# Mutations in a minibinder against Immunity protein 50

The target is Immunity protein 50 from Pseudomonas.

Target sequence: MNSFSVADGTVKKITSTPGILVVNFTDWKEQDWTITFENLIAFQSLGAEGEEISEIIESKKILIENINTEDIDDTIKSYSFISAWSSTPALVIVAKGYEAKKT

Starting binder sequence: MIHIINKKELTAEEVERIREDYRARGFRRIYWLAFNLRPGIYVLELQNRETGEQYIINYREAQ

Modelled complex:
Amino acid sequence: MNSFSVADGTVKKITSTPGILVVNFTDWKEQDWTITFENLIAFQSLGAEGEEISEIIESKKILIENINTEDIDDTIKSYSFISAWSSTPALVIVAKGYEAKKT
Amino acid sequence: MIHIINKKELTAEEVERIREDYRARGFRRIYWLAFNLRPGIYVLELQNRETGEQYIINYREAQ
Repeated sequence: MNSFSVADGTVKKITSTPGILVVNFTDWKEQDWTITFENLIAFQSLGAEGEEISEIIESKKILIENINTEDIDDTIKSYSFISAWSSTPALVIVAKGYEAKKT
Repeated sequence: MIHIINKKELTAEEVERIREDYRARGFRRIYWLAFNLRPGIYVLELQNRETGEQYIINYREAQ
């Protein structure tokens, strides 16, 4: 699982279920990935489905406002999928972590 | 014109149906927000940039 790269890949679909966010992602080699975020606290998709992504930025700062901080511990991070077109976040996820698997 | 719709609970399947229905109707700019996931508060903002029409759907997550 060492070759996952988001550069020039595309978010295909986002699925939200309780506590879990699933991102279907096609990388630049047209390989499909399922990225699963666990212990989901919040997310913002700003038109991310269909968006080409330049990078994912991981931050310990909580980047979504107006969330209940009582549910936040030091393992929770913000994951920002940056649009290759606008250089601004297309998708921001606050969660404990993720796993990426080829599909 | 902005239309605001408040739903009590939607399942993941119902949300996908709504998103697909609006997309087919020309609402191709979709913002999807979730806050305070106990109880989960969700907002879908669906925009048709050709007509200027916008829907805002507020809902809570059902199992």

All structures and binding outcomes described here are computed rather than measured.

## Candidate 1: W32->Q

W32, on the binder's second strand, rests against target I14, S16 and F43 and pairs its backbone with target S45. With glutamine here, the candidate ranks lower than its parent, the starting design. The model cannot place it reliably on the target, perhaps because glutamine lacks the broad nonpolar face of the indole ring.

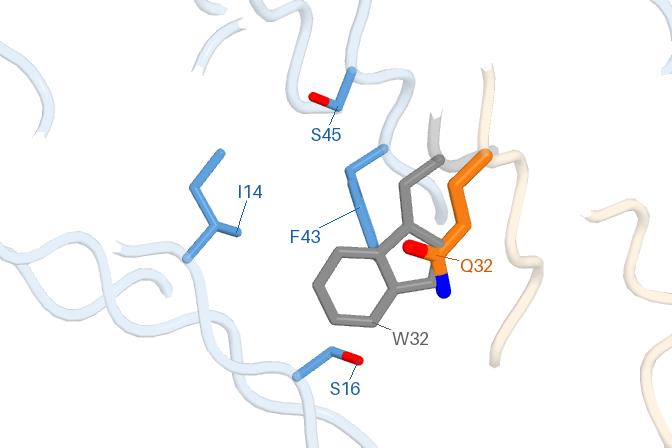
W32->Q, with the old side chain in gray, the new one in orange, and target I14, S16, F43 and S45 in blue. Dashes in these pictures mark polar contacts in a single prediction; the discussion ignores those that don't recur across predictions.

## Candidate 2: L37->K

L37 lies in a binder loop and makes no consistent contact with the target. The lysine variant is less likely to bind, by the model, and is set aside. No dependable bound structure emerges, so contacts do not explain the loss.

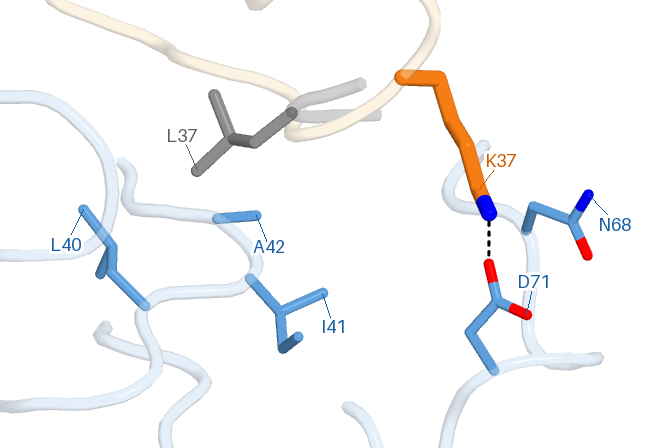
L37->K, shown with target L40, I41, A42, N68 and D71.

## Candidate 3: I30->P

I30, on the binder's second strand, forms a main-chain hydrogen bond with target G47. Proline is disfavored by the calculation, and its binding geometry is uncertain. Lacking an amide hydrogen and restricting backbone angles, proline probably disturbs the strand pairing.

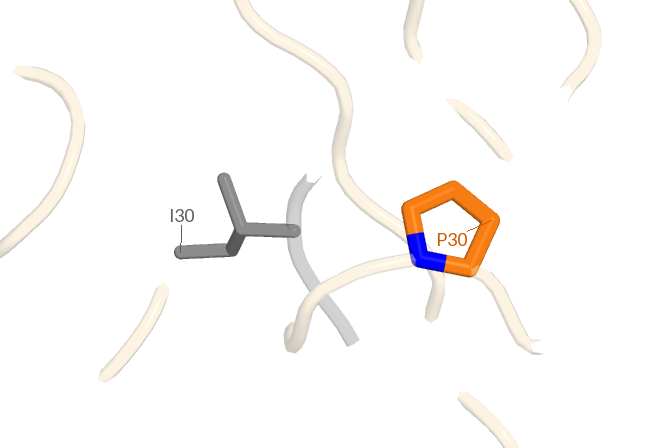
I30->P, with the variant superimposed on the parent's pose and no target residue near enough to draw.

## Candidate 4: Y42->H

Y42, on the binder's third strand, hydrogen-bonds to target S16 and leans on target F43. The histidine variant is predicted to bind much more tightly and becomes the parent. H42 retains the F43 contact but loses the bond to S16. A smaller ring may fit this space better, although the contacts alone do not account for so large a gain.

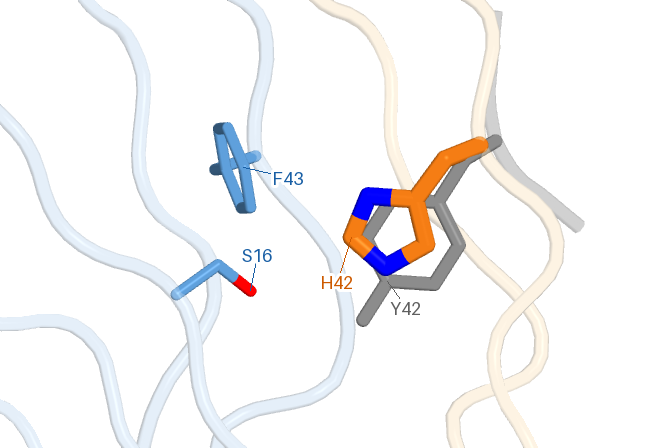
Y42->H, shown with target S16 and F43.

## Candidate 5: R29->V

In the new parent, R29 on the binder's second strand hydrogen-bonds to the backbone of target I14 and forms a salt bridge with target E49. Valine ranks higher and is carried forward with H42.

V29 only grazes target G47 and E49, while binder R19 takes over the bond to I14. Binder N36 gains a hydrogen bond to the backbone of target G19, and binder A12 eases away from target T17. Valine suits a β-strand, and the mutation may also relieve competition between two arginines for one site.

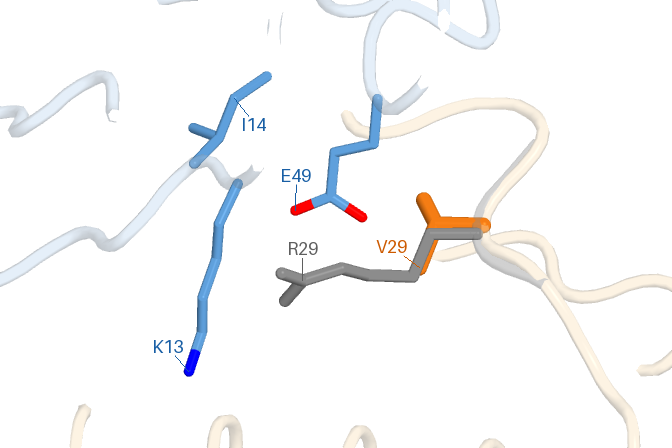
R29->V, shown with target K13, I14 and E49.

## Candidate 6: W32->Q

This mutation recurs in the parent carrying H42 and V29, where binder W32 still covers target I14, S16 and F43. The candidate is predicted to bind far more weakly. Q32 keeps the F43 contact and the backbone pairing with target S45, but no longer reaches I14 or S16. The lost packing apparently outweighs a new salt bridge between binder R23 and target E49.

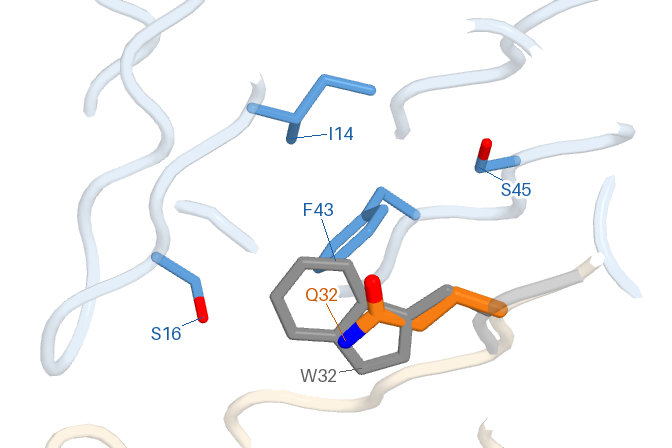
W32->Q, shown with target I14, S16, F43 and S45.

## Candidate 7: R19->V

From the binder's helix, R19 hydrogen-bonds to the backbone of target I14 and pairs its charge with target E49. The valine variant ranks lower, so arginine stays.

V19 has no lasting contact with the target, and binder W32 loses touch with I14. Binder E20 and R23 form salt bridges with target K13 and E49, respectively, but R23 also approaches the like charge of K13. This rearrangement seems a poor substitute for an arginine that engages both backbone and carboxylate.

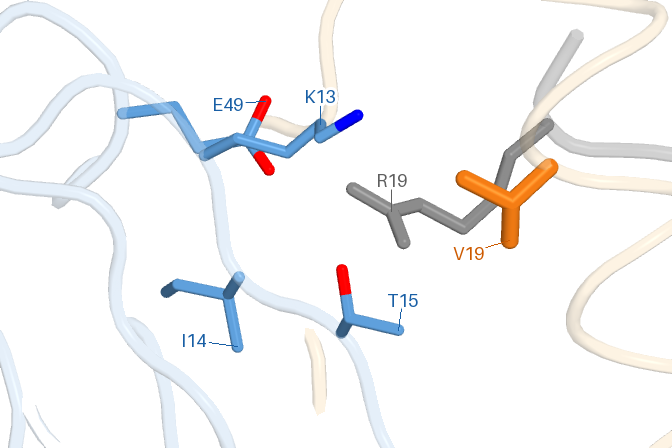
R19->V, shown with target K13, I14, T15 and E49.

## Candidate 8: N36->T

N36, at the end of the binder's second strand, hydrogen-bonds to the backbone of target G19 and L40, and both touches and pairs with target I41. Threonine leaves predicted binding about the same and is not kept. T36 preserves the pairing, lies against L40 and I41, and bonds to their backbones, which plausibly offsets the lost bond to G19.

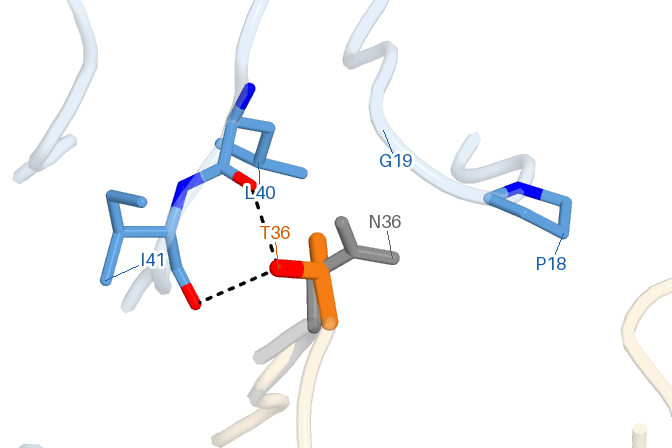
N36->T, shown with target P18, G19, L40 and I41.

## Candidate 9: W32->Y

Tyrosine replaces the binder tryptophan that spans target I14, S16 and F43. The calculation strongly disfavors this candidate. Like glutamine, Y32 holds on to F43 and the pairing with target S45 while giving up I14 and S16. Binder L37 also loses a contact with target I41. Aromatic character alone appears insufficient without the reach of the fused rings.

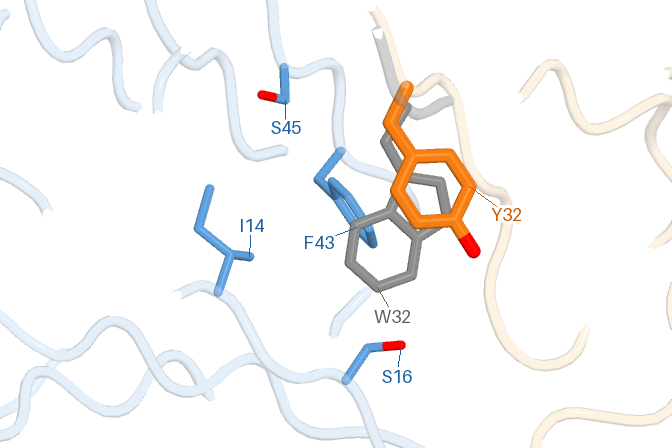
W32->Y, shown with target I14, S16, F43 and S45.

## Candidate 10: A12->T

A12, early in the binder's helix, only brushes target S16, T17 and P18. The threonine variant ranks about level with the parent, which is retained. T12 settles against T17, but this contact seems too peripheral to matter.

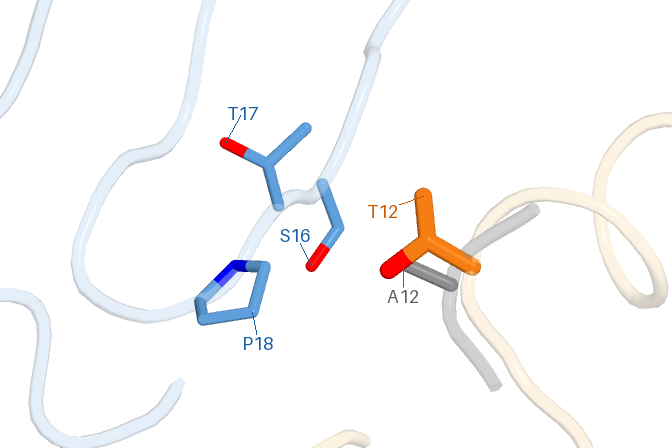
A12->T, shown with target S16, T17 and P18.

## Candidate 11: A12->N

The same binder alanine, at the fringe of target S16, T17 and P18, becomes asparagine. By the model, binding is about as likely as before, and alanine stays. N12 lies against both S16 and T17, again suggesting that extra contact here adds little.

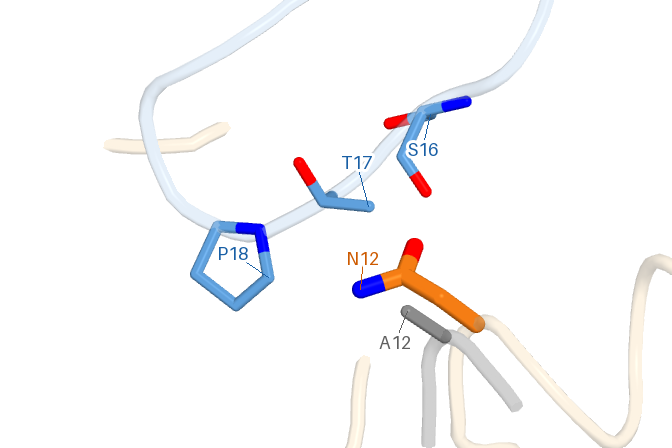
A12->N, shown with target S16, T17 and P18.

## Candidate 12: F35->W

F35, on the binder's second strand, sits on a nonpolar patch formed by target A42, I64 and I67. With tryptophan, the binder is predicted to bind more weakly, and the mutation is dropped. W35 still meets A42 and I67 but exchanges I64 for target N68. The larger ring probably fits less well, trading a hydrophobic neighbor for a polar one.

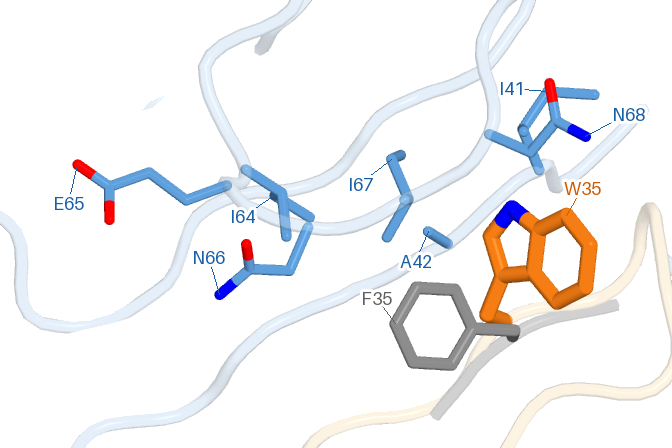
F35->W, shown with target residues including A42, I64, I67 and N68.

## Candidate 13: L37->Y

In the current parent, binder loop residue L37 rests on target I41. Tyrosine is neither favored nor disfavored by the calculation, so leucine remains. Y37 makes the same contact, suggesting that either side chain offers I41 a suitable nonpolar surface, which the charged lysine in the earlier background may not.

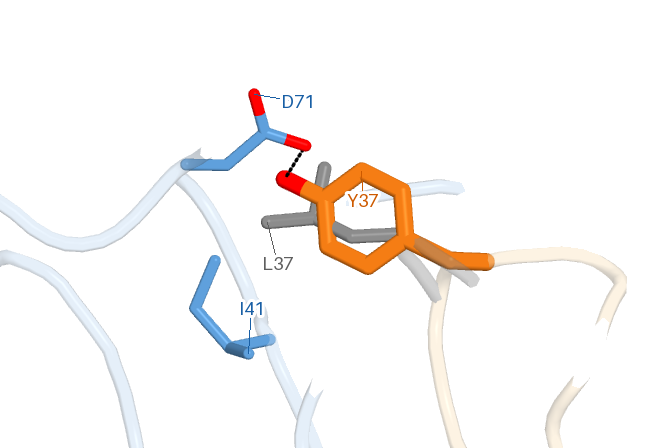
L37->Y, shown with target I41 and D71.

## Candidate 14: Y31->F

Y31, on the binder's second strand, lies across target Q44 and L46 and hydrogen-bonds to Q44. Removing its hydroxyl leaves the rank essentially unchanged, and the parent stands. F31 keeps the packing without the hydrogen bond, so the ring likely supplies most of this residue's contribution.

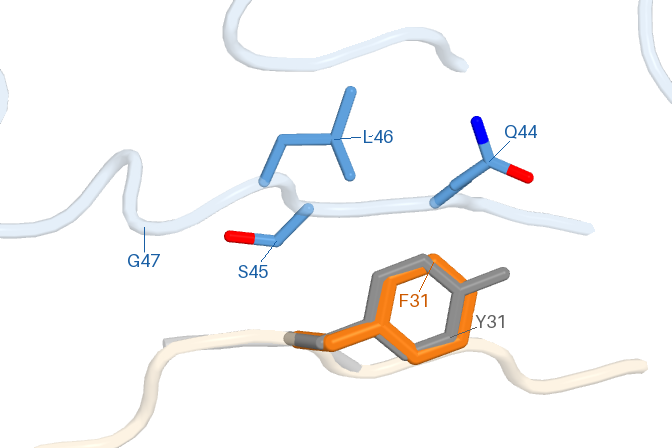
Y31->F, shown with target Q44, S45, L46 and G47.

## Candidate 15: W32->S

Serine takes the place of binder W32, whose rings contact target I14, S16 and F43. This candidate is far less likely to bind, by the model, and is discarded. Its placement on the target is unreliable. As with glutamine and tyrosine, the probable cause is loss of the indole's packing surface.

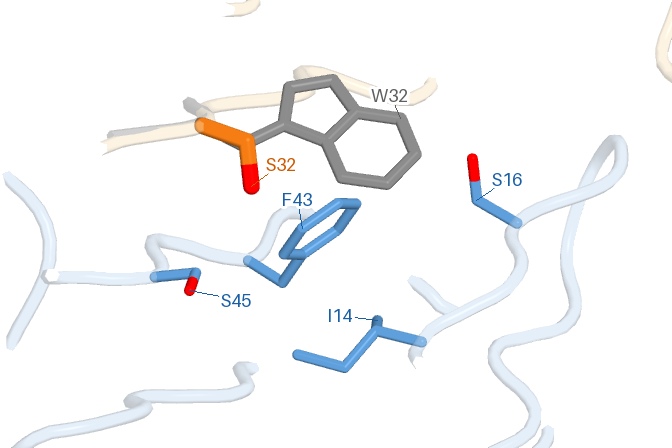
W32->S, shown with target I14, S16, F43 and S45.

## Candidate 16: A34->G

A34, on the binder's second strand, pairs its backbone with target F43 and also nestles against that residue. Glycine is favored by the calculation and is carried forward.

G34 keeps only the backbone pairing. Elsewhere, binder H42 engages target F43 anew, binder F35 reaches target N66, and binder A12 meets target T17, while binder L37 leaves target I41. Although glycine usually destabilizes strands, removing the methyl group may let the surrounding residues seat better.

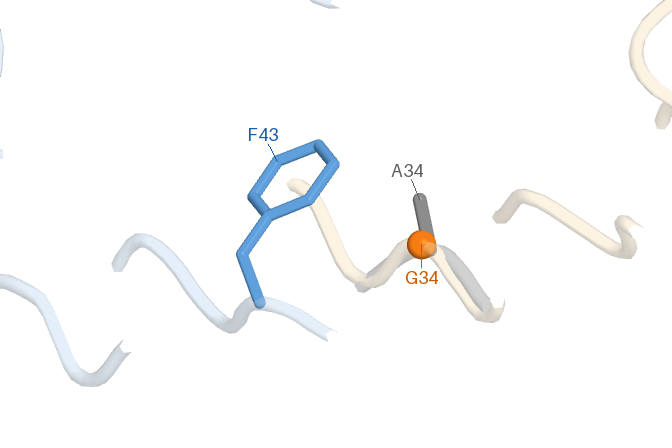
A34->G, shown with target F43.

## The design with Y42->H, R29->V and A34->G

Candidate 16, which carries these three mutations, is the best overall. It ranks far higher than the starting design, and its interface is predicted with confidence.

Final binder sequence: MIHIINKKELTAEEVERIREDYRARGFRVIYWLGFNLRPGIHVLELQNRETGEQYIINYREAQ

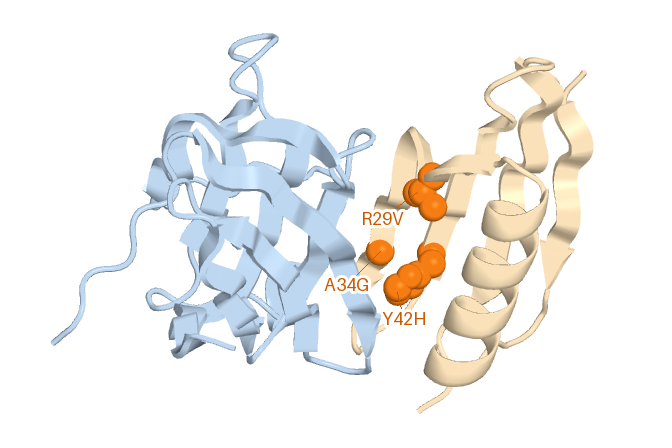
The whole final complex, with the target in pale blue, the binder in pale orange, and side chains that differ from the start as orange spheres.

## What the target wants from a binder

The predictions favor a binder strand that pairs with the target's backbone, joining binder positions 30, 32, 34 and 36 to target G47, S45, F43 and I41. Along it, they favor tryptophan at 32 to cover target I14, S16 and F43, and phenylalanine at 35 for target A42, I64 and I67. Near target F43, less bulk is preferred: glycine over alanine at binder position 34, and histidine over tyrosine at 42. Target E49 and the I14 backbone appear best served by binder R19, with valine rather than another arginine at 29.

Other binder positions allow some choice: alanine, threonine or asparagine at 12, tyrosine or phenylalanine at 31, asparagine or threonine at 36, and leucine or tyrosine at 37. The predictions argue against proline at 30, valine at 19, tryptophan at 35, lysine at 37 and, above all, a smaller side chain in place of binder W32.